# Fitting a minibinder around a tyrosine on a MEDS domain

A tyrosine sits in a loop on the surface of a MEDS domain-containing protein from Steroidobacteraceae, with acidic, hydrophobic and glutamine-rich patches nearby. Our 71-residue minibinder lays its second and third helices across this site.

The target's sequence is: MSNSAHIVHFFRSDEEYVRAAGYFLREGLEAHETCVAVATAEHHRQLDRYLRESGLDPDLLSAEYRYVPLQAEQMLPTFFDAQAGIDQDRFHRQFNQLVIQAASRGQPVRLFGEMVSLLAEQGRPALAIQLEELWNELSRQHSFSLFCAYKVSPFTENPRYRKLLHSIHSHVVCEGA

The binder starts as: DIIKILRSLLNELKKIVEDKDYDNKKIISIHKKLMPYLSKAIKKLGTSNKEIRKIAKEVREVRVLIILNAN

Modelled complex:
């Protein structure tokens, strides 16, 4: 009986990014879930602003372990190397620990991530797909909601990759109406 | 003194990194003690208290280190 969601969103601008990711995180925080955000430093600044404008204090929420902001630029190289690719064992050890710790509050866990977008933007779409499959494997072992964001690019607009991304995800959030 | 207790728990968390002893049970035990003391300190001393914000920053940094080195 699986009820884990794996959402994918394609954004064209930071404004679209913040609106979708910010809403996902805010919804979880207001529901008292533990929310993990693996985002670039710049996007963290924008998400922090969004949360504050919504009446949430991300610094205090983080101190209470309700909000877990992690920098994608720091996280990605812990299991990814440009020459060797993705180290699946390191991914599993690291993210199993993250989810176990996030779940320690006894509340549902939400995870937002954009590391897949960084891989695609580096010209590594096959590795982005591999990472998505690792996320799905993790979500079968742990109960959490997952939201992955991709910046729109030739990769995300390629019909072959778009179809593959749709097959990997349980929900697809498209841009416009 | 609630700040003293918080700093003691923070130091226990820092020692996990120092010793490279990333035992999930130990880490979770420290978190479970730290979180309610931090919430109580925020409620008692306010959201703008300088010591609370410094402790919160250090807790976040140590948690990041634990996650980054957990392989």
């Amino acid at each position: 009986m699986s009820n884990s969601a794996h959402i994918v969103h394609f954004f064209r601008s930071d404004e679209e990014y913040v609106r979708a990711a910010g809403y996902f995180l805010r919804e979880g925080l207001e529901a008292h879930e533990t929310c993990v955000a693996v985002a670039t430093a710049e996007h963290h600044r924008q998400l922090d602003r969004y949360l504050r404008e919504s009446g949430l204090d991300p610094d205090l929420l983080s101190a209470e372990y309700r909000y877990v902001p992690l920098q994608a630029e720091q996280m990605l190289p812990t299991f990814f190397d440009a020459q060797a690719g993705i180290d699946q064992d390191r991914f599993h050890r690291q993210f199993n620990q993250l989810v176990i710790q996030a779940a320690s509050r006894g509340q549902p866990v939400r995870l937002f991530g954009e590391m897949v977008s960084l891989l695609a933007e580096q010209g590594r779409p096959a590795l982005a797909i591999q990472l998505e499959e690792l996320w799905n494997e993790l979500s079968r072992q742990h109960s959490f909601s997952l939201f992955c964001a991709y910046k729109v690019s030739p990769f995300t607009e390629n019909p072959r990759y778009r179809k593959l991304l749709h097959s990997i995800h349980s929900h697809v959030v498209c841009e416009g109406a | 003194d609630i700040i003293k207790i918080l700093r003691s728990l923070l130091n226990e968390l820092k020692k996990i990194v120092e010793d490279k002893d990333y035992d999930n049970k130990k880490i979770i035990s420290i978190h479970k003690k730290l979180m309610p003391y931090l919430s109580k300190a925020i409620k008692k001393l306010g959201t703008s208290n300088k010591e609370i914000r410094k402790i919160a920053k250090e807790v976040r940094e140590v948690r990041v280190l634990i996650i980054l080195n957990a392989n």

Every structure and binding effect here is computed, and none is measured. Each mutant is compared with its parent, the best design up to that point.

## Around the tyrosine loop

Does M35F + R60A + I67F compromise binding relative to the parent? No, it is predicted to match it. The binder's F35 meets the same target residues as the methionine (E64, Y65 and R105), while A60 keeps only a trace of the arginine's contact with target S62. Near the end of helix 3, F67 trades the target's M75 for Y65, V68 and Q101. Gains and losses may cancel, and the parent stays.

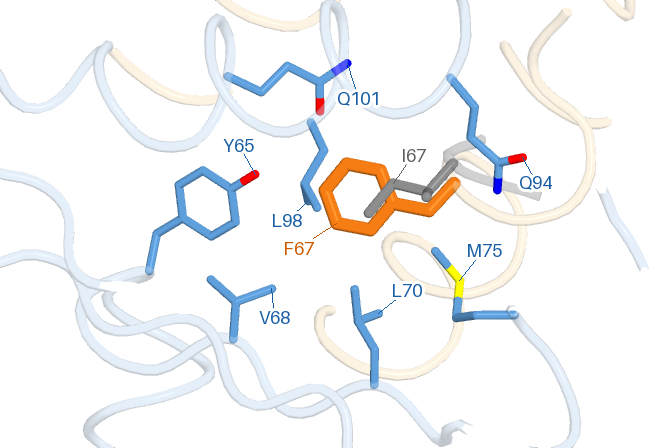
I67F, with the old side chain in gray, the new one in orange, and target residues including Y65, L70, M75 and L98 in blue. Dashes in these pictures mark polar contacts in a single prediction; the text goes by what most predictions agree on, which may be fewer bonds.

What happens to binding if we go with L38E? Predicted binding gets weaker. This helix 2 leucine rests against the target's A63, whereas the glutamate cannot be placed reliably. A charge probably makes a poor partner for alanine's methyl group, and we keep the leucine.

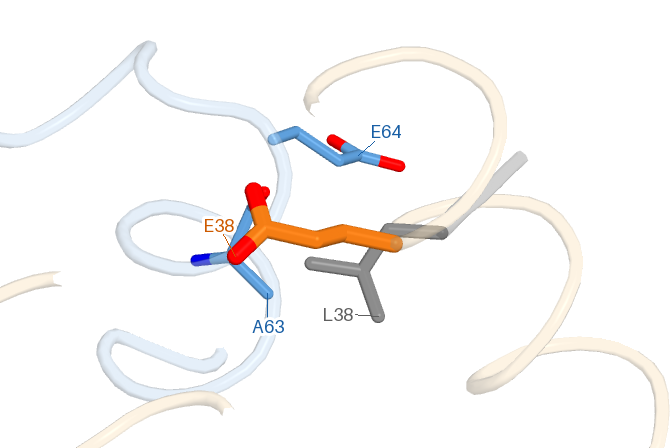
L38E beside target A63 and E64.

## Along helix 2

How does binding shift, if at all, with N24L? It shifts sharply upward in the prediction. The asparagine hydrogen-bonds to target Q97, which the leucine only grazes. The binder also moves: its K43 forms a salt bridge with target E64 and its T47 reaches target D59, while its I28 and M35 lose contacts. The benefit may come from this new seating more than from the leucine's own contact. This mutant becomes the parent.

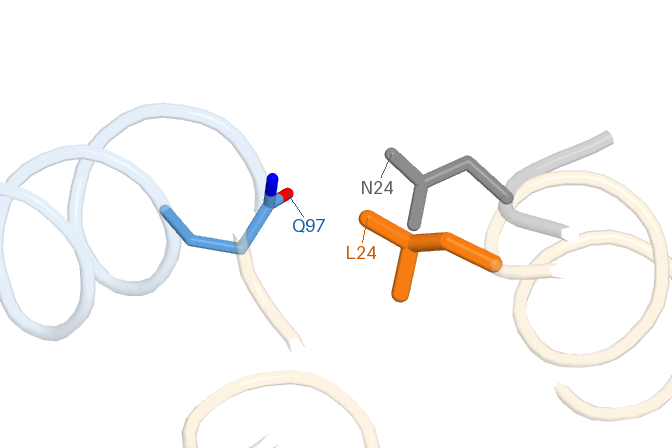
N24L near target Q97, with the old binder overlaid on the new pose.

Would L34F disrupt binding to the target? No, it enhances modelled binding. The leucine has no lasting partner on the target, and the larger ring just brushes A63. The binder settles again, bringing its L24 against target I100 and Q101 and its I28 back to target S104, while K43 loses its salt bridge. A better fit for these hydrophobic side chains is a plausible cause, and F34 carries forward.

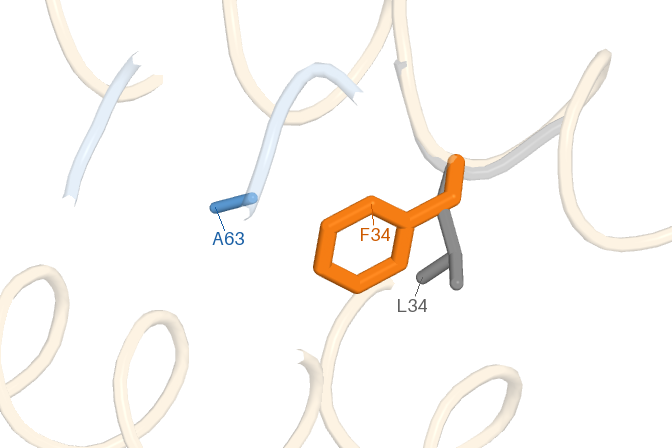
L34F near target A63, with the old binder overlaid on the new pose.

## Where both helices meet Y65

What's the binding verdict on H31R? Unfavorable: much weaker predicted binding, so the parent stands. Histidine and arginine both lie against target Y65 and hydrogen-bond to Q101, so the local contacts don't explain the drop. Elsewhere, the binder's L24 leaves target I100 and its R53 loses a salt bridge to target D59, although its R60 gains one with target D48.

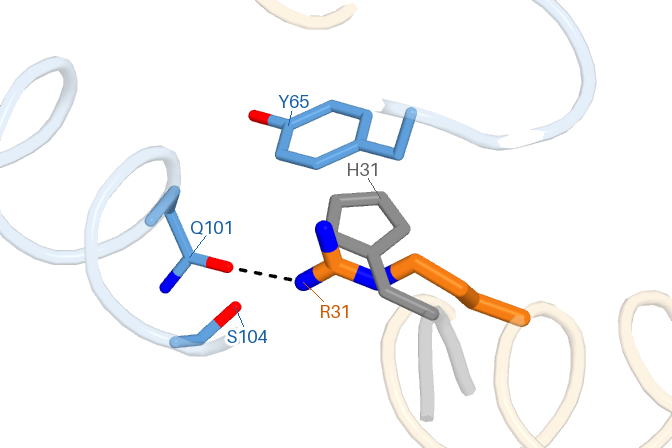
H31R with target Y65, Q101 and S104.

Does H31R + S48D + R63N compromise binding relative to the parent? No, it's a predicted improvement, and all three replacements carry forward. R31 makes the same contacts as in the previous mutant, and the binder's loop position 48 has no stable target contact before or after. On helix 3, N63 stays against Y65 but gives up the arginine's hydrogen bonds to the target backbone at S62 and A63.

The two added replacements thus more than offset one that hurts alone. Perhaps arginines at both 31 and 63 crowd too much positive charge around Y65, though no mutant separates R63N from S48D.

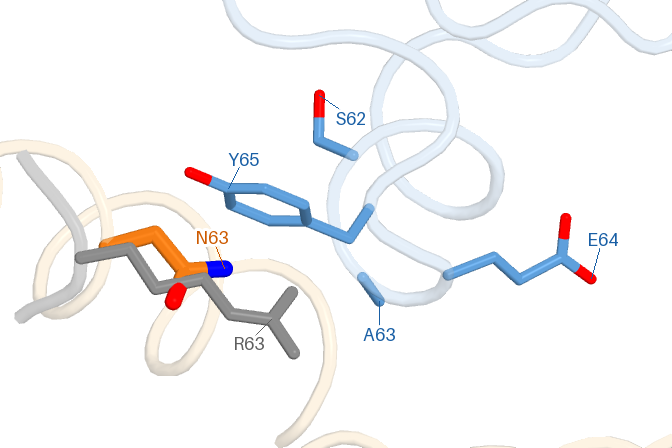
R63N beside target S62, A63, E64 and Y65.

## The acidic patch and the binder's outer surface

What happens if we go with E61K? Nothing really: predicted binding is roughly unchanged. Neither side chain at this helix 3 position holds on to the target, which may be why reversing the charge is tolerated. A salt bridge appears between binder K57 and target D59 without evident benefit, and E61 stays.

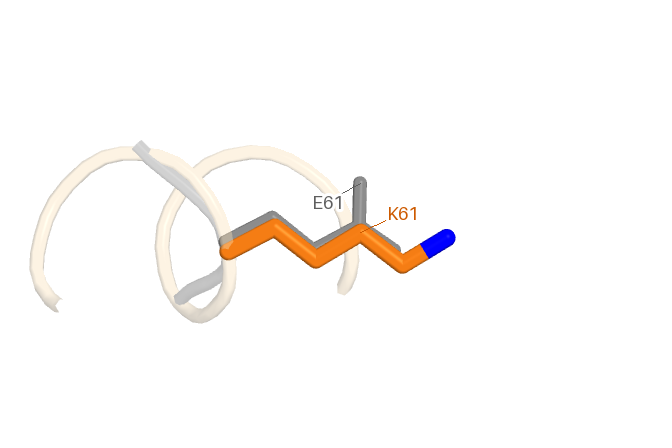
E61K, with no target residue near enough to draw.

How does binding shift with K33E + R53Q? It doesn't shift appreciably in the prediction, so neither replacement is kept. Position 33 on helix 2 has no steady partner with either charge. On helix 3, R53 forms salt bridges with target D57 and D59, and glutamine manages a hydrogen bond to D57 instead. Those bridges may be dispensable, or new contacts from the binder's F34 and A56 may compensate.

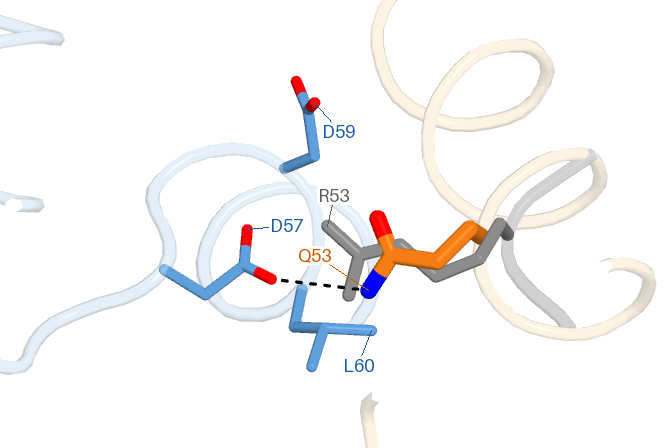
R53Q with target D57, D59 and L60.

Would D1G disrupt binding? No, computed binding looks undisturbed. The binder's first residue doesn't engage the target as either aspartate or glycine, so there is probably little to lose. The parent is unchanged.

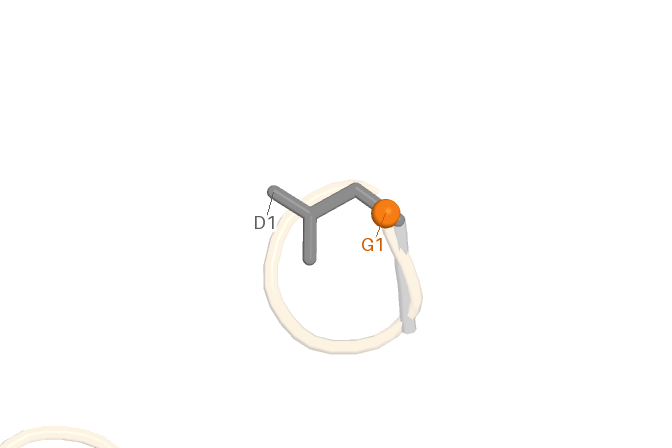
D1G, with no target residue within drawing range.

## The hydrophobic patches and their polar rim

What's the verdict on V59I? Indifferent: no real change in predicted binding. Both branched side chains reach from helix 3 to target A63, and isoleucine's extra carbon finds no new partner. Valine stays.

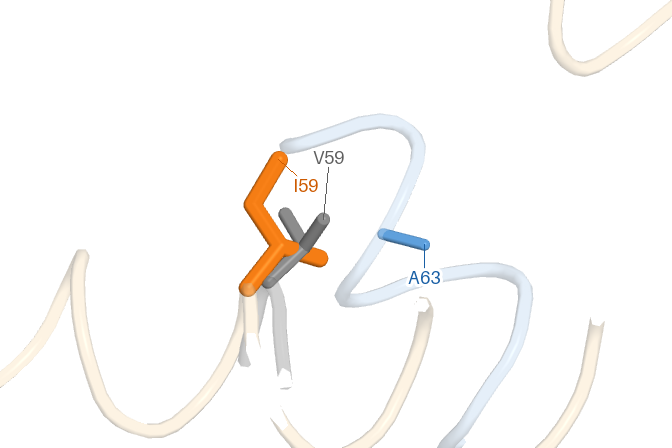
V59I beside target A63.

Does I27V + R31K + L68A compromise binding? Yes, it is predicted to compromise it badly, and the parent stands. V27 skims target Q101 as the isoleucine does, and K31 keeps the contacts with target Y65 and Q101, adding a hydrogen bond to the tyrosine. At the end of helix 3, however, L68 nestles against target Q74 and M75, while alanine makes only glancing contacts with M75 and nearby residues. Lost hydrophobic packing is a reasonable suspect, but the three replacements aren't tested separately.

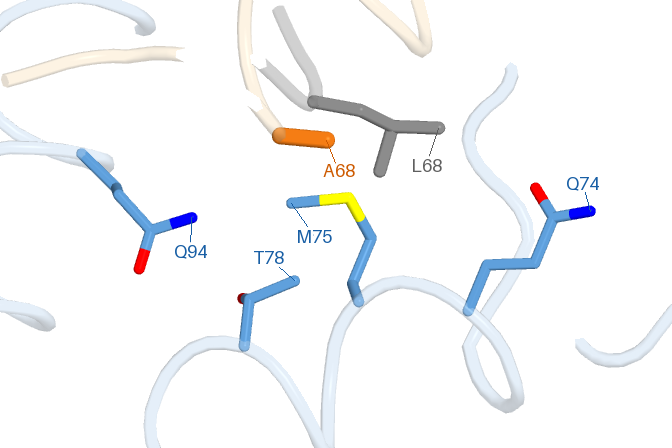
L68A with target Q74, M75, T78 and Q94.

What happens to binding with I42F? Very little, by the prediction. This helix 2 isoleucine leans on target L60, and the ring keeps that contact while extending to E64. Meanwhile, the binder's R53 loses its salt bridge to target D59. The extra bulk seems tolerated but unrewarded, so I42 remains.

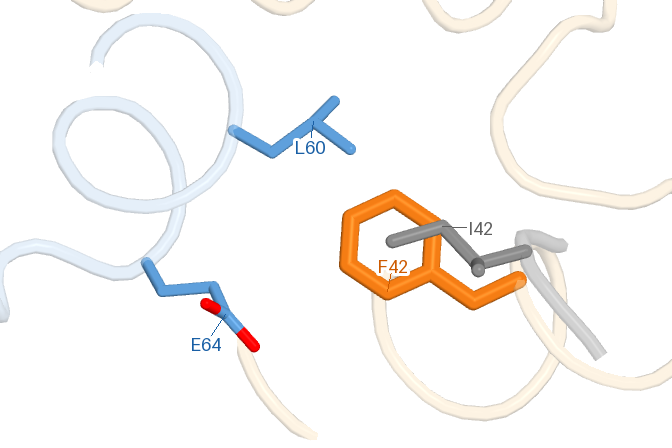
I42F beside target L60 and E64.

Which way does binding shift, if at all, with R31Q? It shifts downward in the prediction. Glutamine still lies against target Y65 but lacks the arginine's hydrogen bond to Q101, possibly because it is shorter. We keep the arginine.

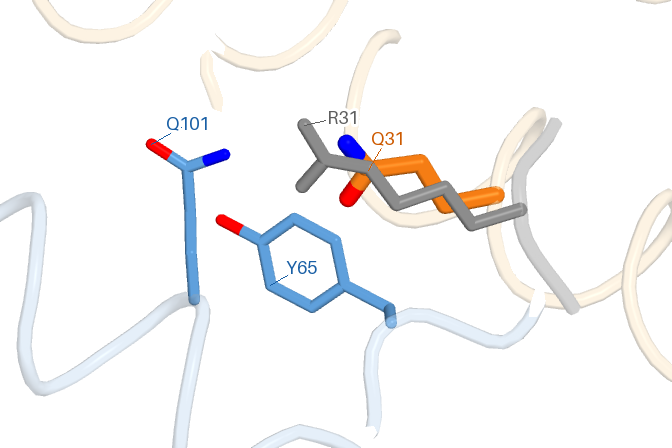
R31Q with target Y65 and Q101.

Would M35A + V64A disrupt binding? No, it is expected to enhance it, and this mutant becomes the parent. On helix 2, A35 gives up the methionine's contact with target E64. On helix 3, where valine presses on target L70, A64 only brushes P69 and L70. Elsewhere, the binder's F34 settles onto target A63 and its A56 onto target D59. Smaller side chains may let the helices sit closer, though we can't tell which replacement matters more.

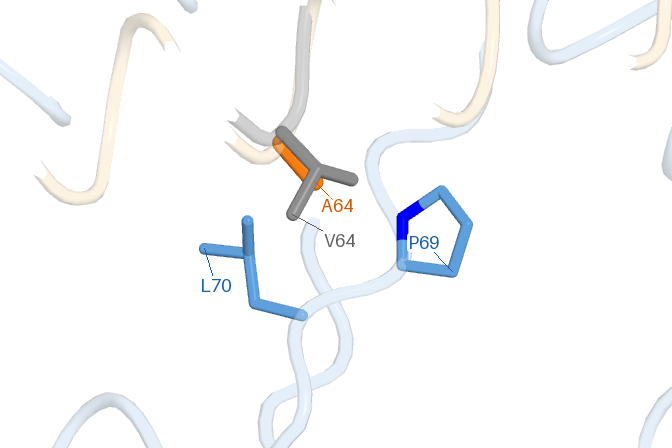
V64A beside target P69 and L70.

What's the binding verdict on R31M? Unfavorable: weaker predicted binding, so arginine stays. Methionine preserves the contact with target Y65, but its side chain cannot donate a hydrogen bond to Q101. As with glutamine, losing that bond, the positive charge or both may account for the drop.

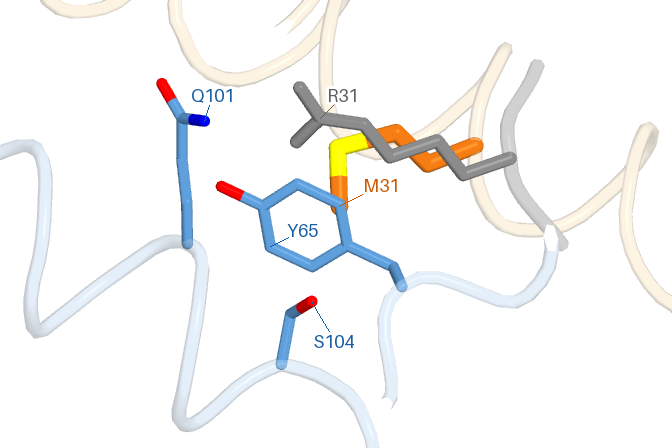
R31M with target Y65, Q101 and S104.

## The interface as a whole

The best design carries N24L + H31R + L34F + M35A + S48D + R63N + V64A. It is predicted to bind far better than the starting design, and its interface is modelled with confidence.

Its sequence is: DIIKILRSLLNELKKIVEDKDYDLKKIISIRKKFAPYLSKAIKKLGTDNKEIRKIAKEVREVNALIILNAN

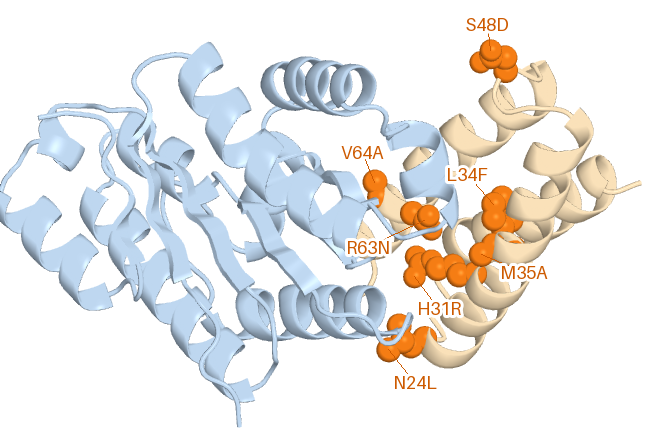
The final complex, with the target in pale blue, the binder in pale orange, and side chains that differ from the start as orange spheres.

The predictions favor a largely hydrophobic face on helix 2, with L24 against target I100 and Q101, F34 and L38 around target A63, and I42 on target L60. Helix 3 adds I67 and L68 over the target's patch of L70, M75 and L98. Its R53 and R60 pair with the target's aspartates, though mutants lacking one or the other hold level.

Beside target Y65, the predictions favor a residue at binder position 31 that both touches the ring and hydrogen-bonds to target Q101. Those contacts alone are no guarantee, since arginine fares well here only in the company of the binder's D48 and N63.

They also favor small side chains at binder positions 35 and 64, taken as a pair, and show no reward for extra bulk at 42 or 59. They argue against glutamate at 38, glutamine or methionine in place of R31 and, more tentatively, shrinking L68 or placing arginines at both 31 and 63.